The target was the bacterial enzyme 2,3,4,5-tetrahydropyridine-2,6-dicarboxylate N-acetyltransferase, possibly a single domain of it. The site comprised a helix near its C-terminus, the tail beyond it, and neighbouring strands and loops.

Target sequence: MLDYDNIPARIEPGAIIRDQVVIGQNAVIMMGATINIGAEIGEASMIDMGAVLGGRALVGKHSHIGANAVLAGVVEPASAQPVRVGDNVLVGAGAVIIEGVQVGDNAVVAAGAIVTDDVPANTVVAGVPAKVIKTLDDQTKSKTALVDALRQLD

Starting binder sequence: STPWDEYANHVAAWIRALAAGGGDPRPIYERYRELVERALADPNLEPDELVLVELGHDRLTSAVARRSPRQGRAMVRAYREAMARRNQ

A model of the two together, with the target as the first chain:
Amino acid sequence: MLDYDNIPARIEPGAIIRDQVVIGQNAVIMMGATINIGAEIGEASMIDMGAVLGGRALVGKHSHIGANAVLAGVVEPASAQPVRVGDNVLVGAGAVIIEGVQVGDNAVVAAGAIVTDDVPANTVVAGVPAKVIKTLDDQTKSKTALVDALRQLD
Amino acid sequence: STPWDEYANHVAAWIRALAAGGGDPRPIYERYRELVERALADPNLEPDELVLVELGHDRLTSAVARRSPRQGRAMVRAYREAMARRNQ
């Protein structure tokens, strides 16, 4: 178990991060990721290569936004609800979460899914448009081990 | 243990070893091919486990390719073949 509380975020070359972005401790921003104005990324979350967080998108703690995934930004007005991804969420590669969608804690968004409606906590959604295909219950050691390893940089 | 468990534990261990500067990537490909084929062929593979197989594949392959582009390409081919069989 890592015992580090004050490790700053790791930001790889080629990431583009706009103004007013908040990045939590131990977060990882991979190369080519684009983080638009006002987005917030919680502690220990990973934004994978080429992923796009639109304006004001919110990502909780310990979440993984897969390669080339897109969290849509608010168009307007400023009071519009941004996309929110909760804690411990896995968003598969190439998935798109459209404007205003709320993704609950511990959810899994399958690769390539187009998420047009809110995702309940502890569910798996898949497809175009995405639908709930499974309710999750317990995390296993194998899942935890791999999720932790994904954060490693060489 | 399930094919998923074997995949996840080996891939996690390999990612950690390569990140720490250890590990020889050459023997990874043969075992990886077996692991990914078995995991993706398993009808009991859960949808959330499939997402993790994909993420683990991307991360491990990236780490291997930095040391051996040839081995990285071979792993991509193995993954594509296994996924194609799954989607039949």

The 88-residue minibinder met this site mainly through helices 1 and 3. All structures and binding effects described here were computed, not measured. Each design was made from the best one so far, called the parent, and compared with it.

## Design 1: E54I/L55M

Once E54I/L55M was introduced into helix 3, the predicted interaction weakened greatly. Position 54 only grazed target A111 with either side chain. L55 had rested against target H64 and L150, whereas methionine met target L90 instead. Binder D48 also lost its salt bridge to target K134. The effects of the two replacements could not be separated.

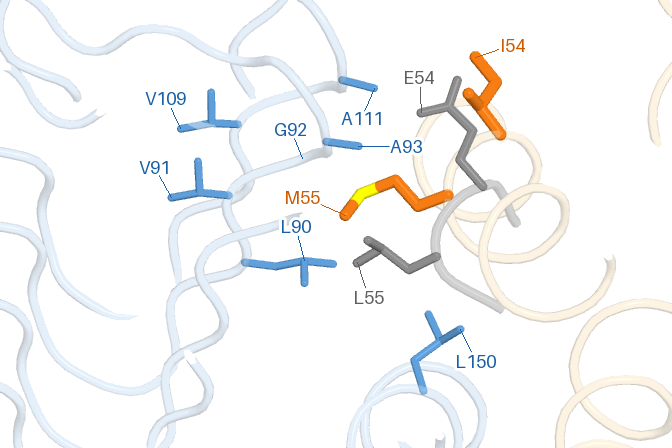
E54I/L55M with target L90, A111 and L150, showing old side chains in gray, new ones in orange and target residues in blue. Dashes in these pictures mark polar contacts in a single prediction; the text counts only contacts that most of the models share.

## Design 2: A8R

With A8R installed in helix 1, the design was predicted to be a far inferior binder. Alanine had fitted against target S142 and L146. Arginine hydrogen-bonded to S142 but left L146, while binder W4 and D5 lost their contacts with S142. The long side chain probably disturbed the close fit between the helices.

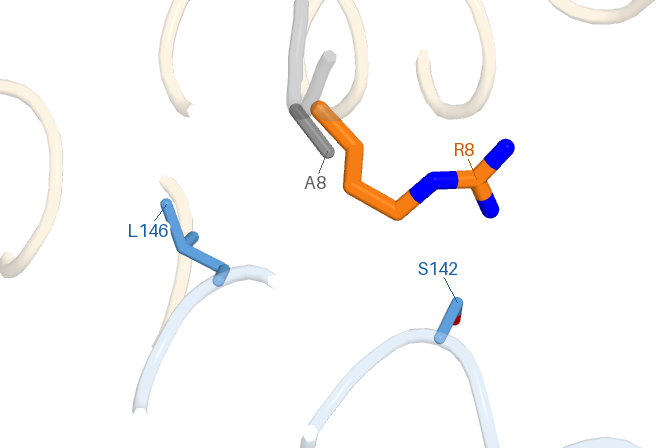
A8R beside target S142 and L146.

## Design 3: D48T

For the D48T variant, computed affinity fell relative to the parent. This helix 3 aspartate had formed salt bridges with target K134 and K143, which neutral threonine could not do, although it touched K134. Binder E46 and E49 picked up salt bridges to K143, apparently without making up the loss.

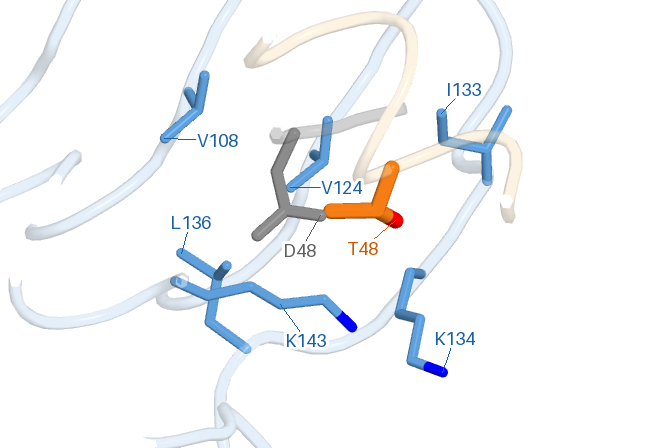
D48T with target V108, K134, L136 and K143.

## Design 4: L18P

Once L18P was introduced, the modelled interaction became much weaker. L18 had only brushed target D154, and proline made no lasting contact. Proline lacks a backbone amide hydrogen and may have distorted helix 1, since binder W4, A12 and R16 each lost a contact with the target helix.

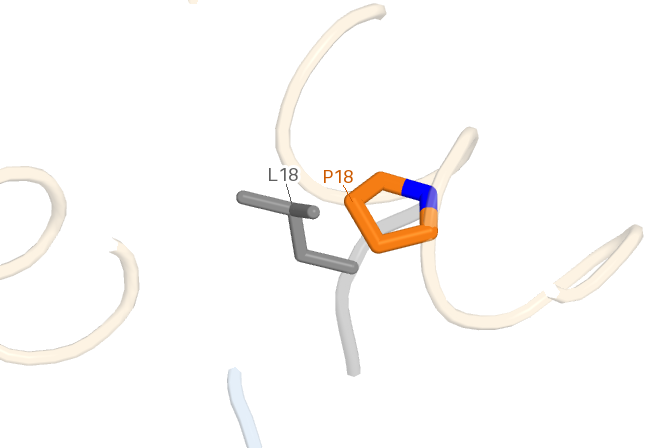
L18P, with the old binder laid onto the new pose and no target residue near enough to draw.

## Design 5: I15M/R16W

With I15M/R16W installed, predicted binding was far poorer, and the binder could not be placed reliably. Both original helix 1 residues had lain against target A149. Tryptophan may have been too bulky there, or methionine a poor substitute for branched isoleucine, but neither was tested alone.

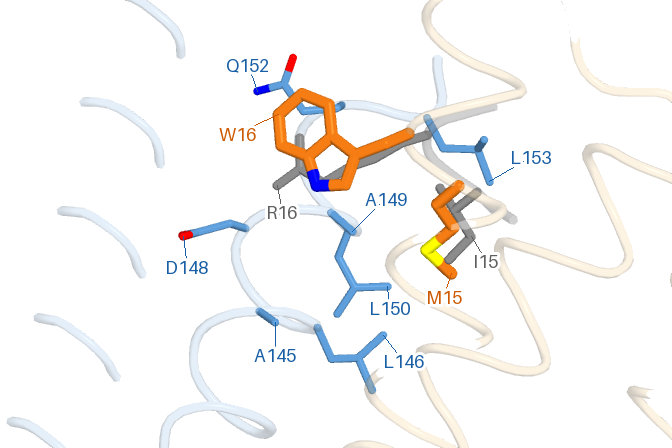
I15M/R16W near target A145, L146, A149 and L153.

## Design 6: L52I

For the L52I variant, predicted affinity fell sharply. In helix 3, isoleucine kept leucine's contacts with target L90, K143 and V147 and added L146, so its own packing did not explain the result. A small shift may have mattered: binder R59 lost its hydrogen bond to the target Q152 backbone and approached the like-charged target R10.

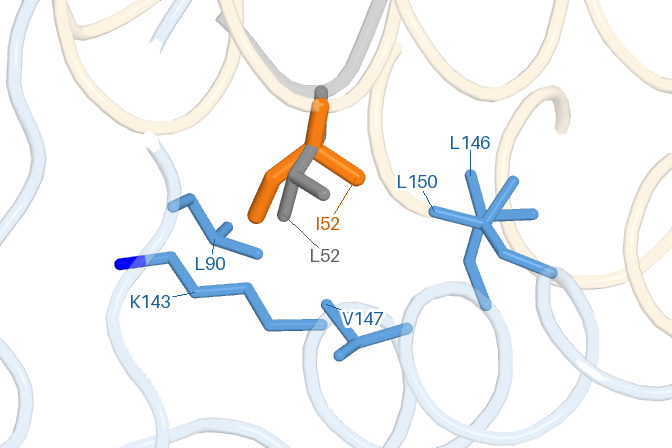
L52I among target L90, K143, L146 and V147.

## Design 7: A19E/E49R

Once A19E/E49R was introduced, the computed interaction weakened severely, and its geometry was uncertain. A19 in helix 1 had skimmed target Q152, L153 and D154, while E49 in helix 3 had contacted target K143. Each replacement risked repulsion, glutamate from D154 and arginine from K143, though their separate effects were unknown.

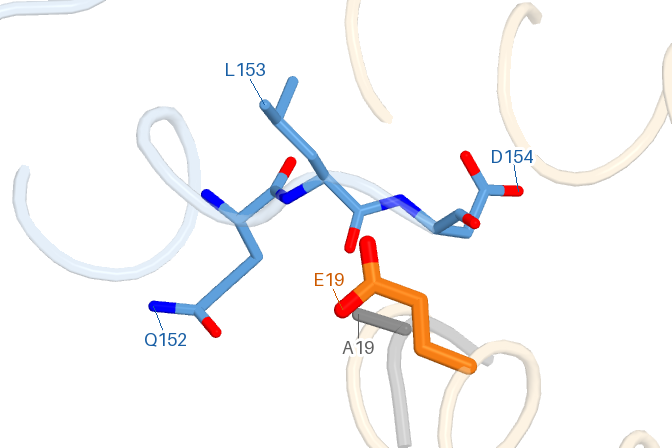
A19E near target Q152, L153 and D154, with the variant laid onto the parent's pose.

## Design 8: R66K

With R66K installed in helix 3, the design was predicted to be a roughly equivalent binder, and the parent was retained. Lysine still touched target D154 but lacked arginine's salt bridge. That bridge seemed to contribute little, perhaps because binder R59 also paired with D154.

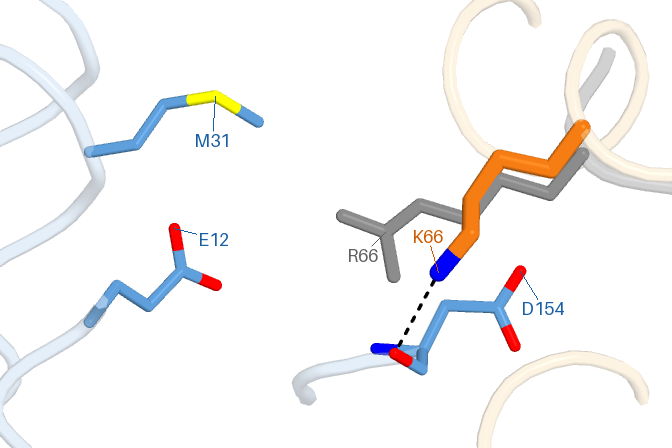
R66K with target E12, M31 and D154.

## Design 9: A8W/L55S

For the A8W/L55S variant, expected affinity dropped steeply, and no dependable binding mode emerged. Tryptophan added bulk where alanine had met target S142 and L146. Serine removed the nonpolar side chain that had reached target H64 and L150. Either could have been responsible.

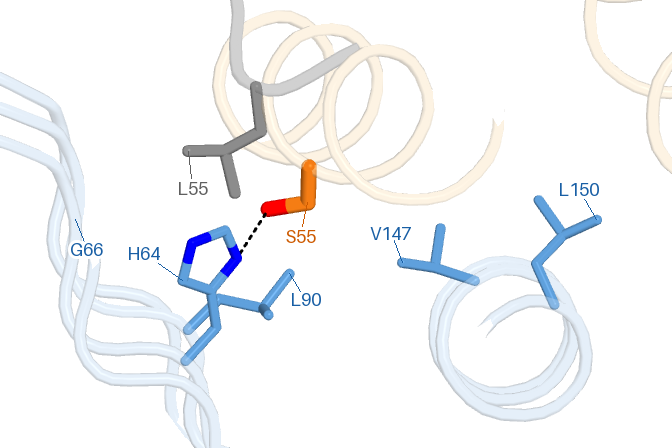
L55S near target H64, L90 and L150.

## Design 10: W4F/L55M

Once W4F/L55M was introduced, the predicted interaction strengthened, and this design became the parent. In helix 1, W4 had touched target S142, K143 and L146, whereas the smaller phenylalanine touched only K143. M55 kept leucine's contacts with target H64 and L150 and added L90. Binder D5 now packed against S142, and binder R59 moved its hydrogen bond from the target Q152 backbone to that of L150. This design alone could not assign the credit.

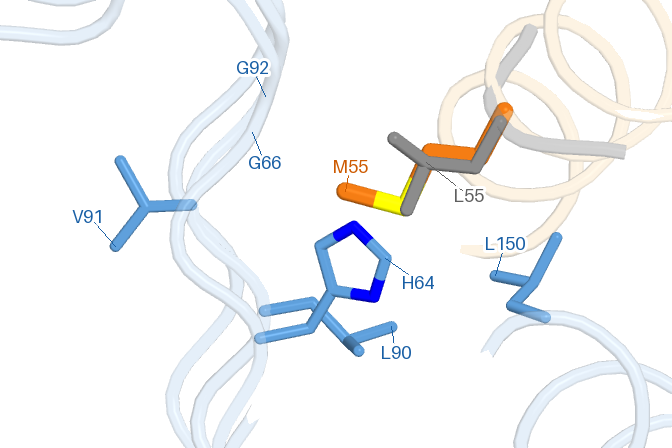
L55M with target H64, L90 and L150.

## Design 11: M55L

With M55L installed, the design was predicted to be a superior binder and became the parent. The restored leucine kept target L150 and exchanged H64 and L90 for A111. Nearby, binder V51 gained target V124, and binder E54 settled against A111.

Branched, less flexible leucine may have suited this nonpolar patch better. Only W4F now distinguished the binder from the start, which pointed to that replacement as the source of the previous gain.

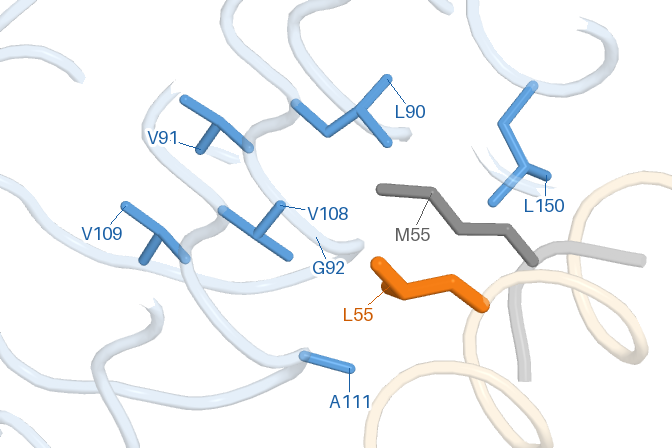
M55L with target L90, A111 and L150.

## Design 12: A12N

For the A12N variant, modelled affinity fell far below the parent's. This helix 1 alanine had lain against target A145 and L146. Asparagine exchanged L146 for A149, while binder I15 lost A149 and binder N9 lost target S142. A larger, polar side chain probably fitted this nonpolar face poorly.

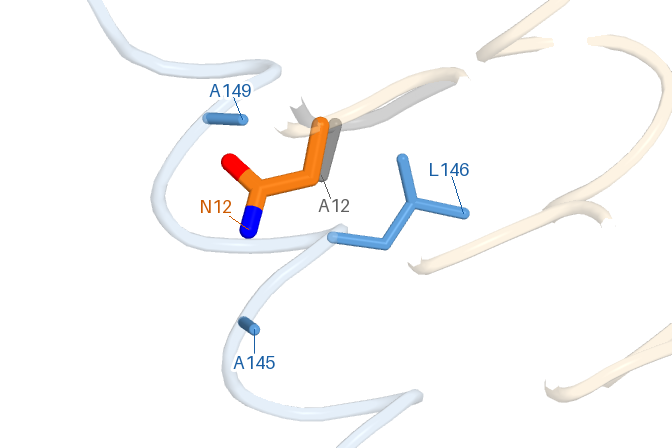
A12N against target A145, L146 and A149.

## Design 13: R16F/E46Y

Once R16F/E46Y was introduced, the predicted interaction weakened drastically, with no trustworthy placement of the binder. R16 had contacted target A149, and E46, in the loop before helix 3, had formed salt bridges with target K134 and K143. Tyrosine could not supply that charge, although the ring at position 16 may also have contributed.

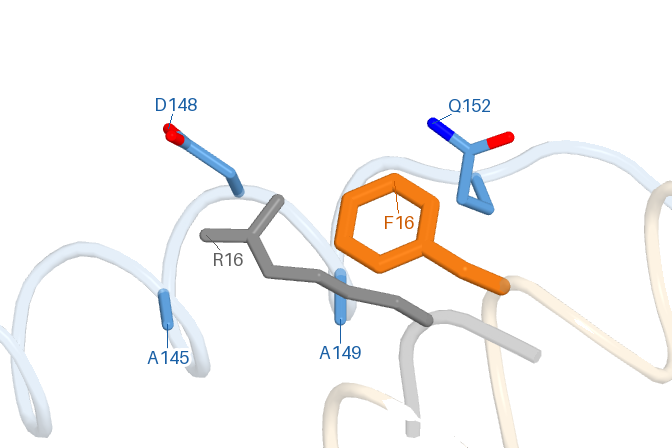
R16F near target A145, D148, A149 and Q152.

## Design 14: R59I

With R59I installed in helix 3, the design was expected to be a much inferior binder. Arginine had hydrogen-bonded to target H64 and the backbone of L150 and Q152, and had formed a salt bridge with D154. Isoleucine kept only the packing on H64 and L150, and binder L55 lost L150. Arginine's charged tip probably secured the target's tail.

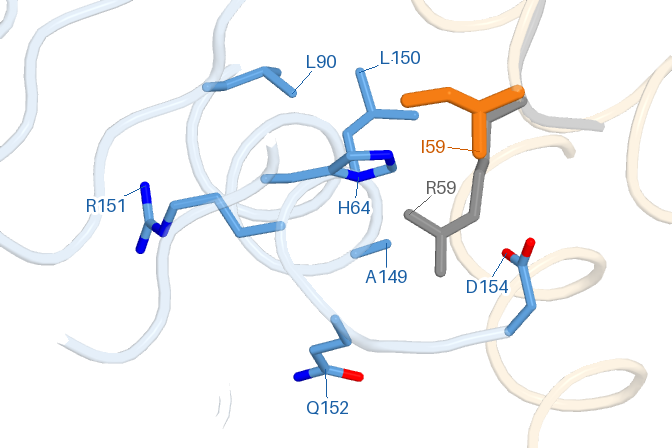
R59I with target H64, L150, Q152 and D154.

## Design 15: P27E/L55A

For the P27E/L55A variant, computed affinity fell. Position 27, in a loop, made no persistent target contact before or after. Alanine at 55 lost target A111 and scarcely reached L150, and binder A12 lost target L146. Reduced packing was the likelier cause, though an indirect effect of P27E remained possible.

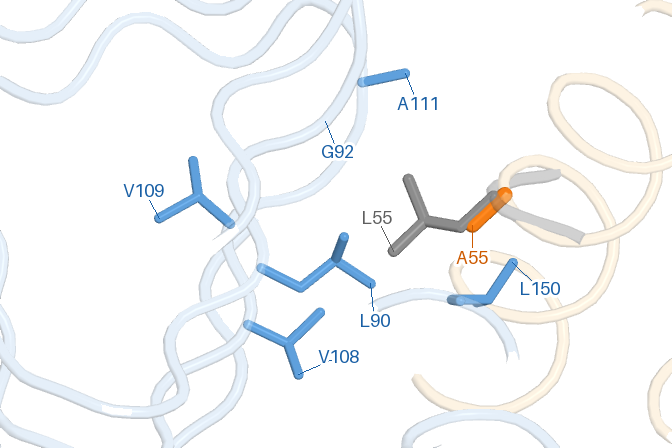
L55A near target A111 and L150.

## Design 16: L52N/G56L

Once L52N/G56L was introduced into helix 3, the modelled interaction weakened greatly, leaving the binding mode in doubt. L52 had packed against target K143 and V147, and G56 had lightly touched target L146 and L150. Asparagine may have sacrificed nonpolar packing, and leucine may have crowded the space left by glycine.

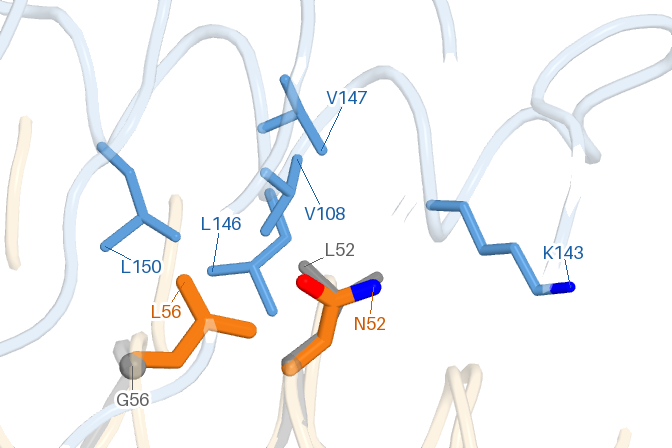
L52N/G56L near target K143, L146, V147 and L150, with the variant laid onto the parent's pose.

## Design 17: E46F

With E46F installed, the design was predicted to be a far inferior binder. Phenylalanine touched target K134 but could not reproduce glutamate's salt bridges to K134 and K143. Binder R59 also lost target H64. As with D48T, removing an acid beside these lysines appeared costly.

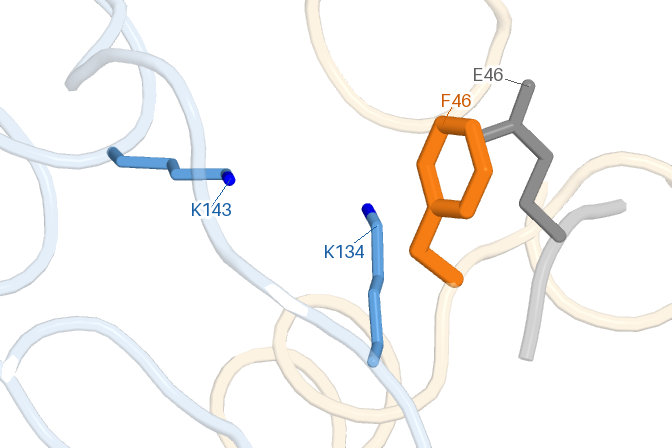
E46F with target K134 and K143.

## Final design and target preferences

The best binder was design 11, which differed from the start only by W4F. It was predicted to bind far better, with a confidently modelled interface. The contacts did not clearly explain why the smaller ring helped.

Final binder sequence: STPFDEYANHVAAWIRALAAGGGDPRPIYERYRELVERALADPNLEPDELVLVELGHDRLTSAVARRSPRQGRAMVRAYREAMARRNQ

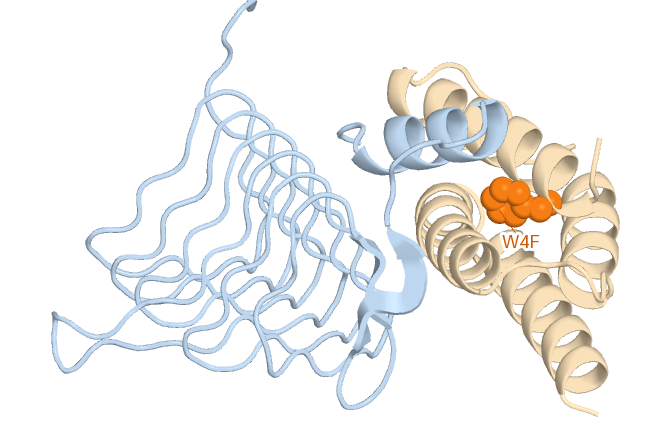
The final complex, with the target in pale blue, the binder in pale orange and the W4F side chain as orange spheres.

Along binder helix 1, the predictions favored phenylalanine over tryptophan at position 4, beside target K143, and small alanines at 8 and 12, against target L146. In helix 3 they favored leucine at 52 and 55, facing target V147 and L150, with even isoleucine at 52 and methionine at 55 doing worse.

Around this nonpolar centre, they favored acidic binder residues at 46 and 48 for target K134 and K143, and arginine at 59 for target H64 and the tail ending in D154. Position 66 tolerated lysine.

They disfavored enlarging the alanines, neutralizing those acids or R59, and placing proline within helix 1. Keeping binder I15, R16, A19, E49, E54 and G56 was also the safer choice, although these were replaced only in combinations.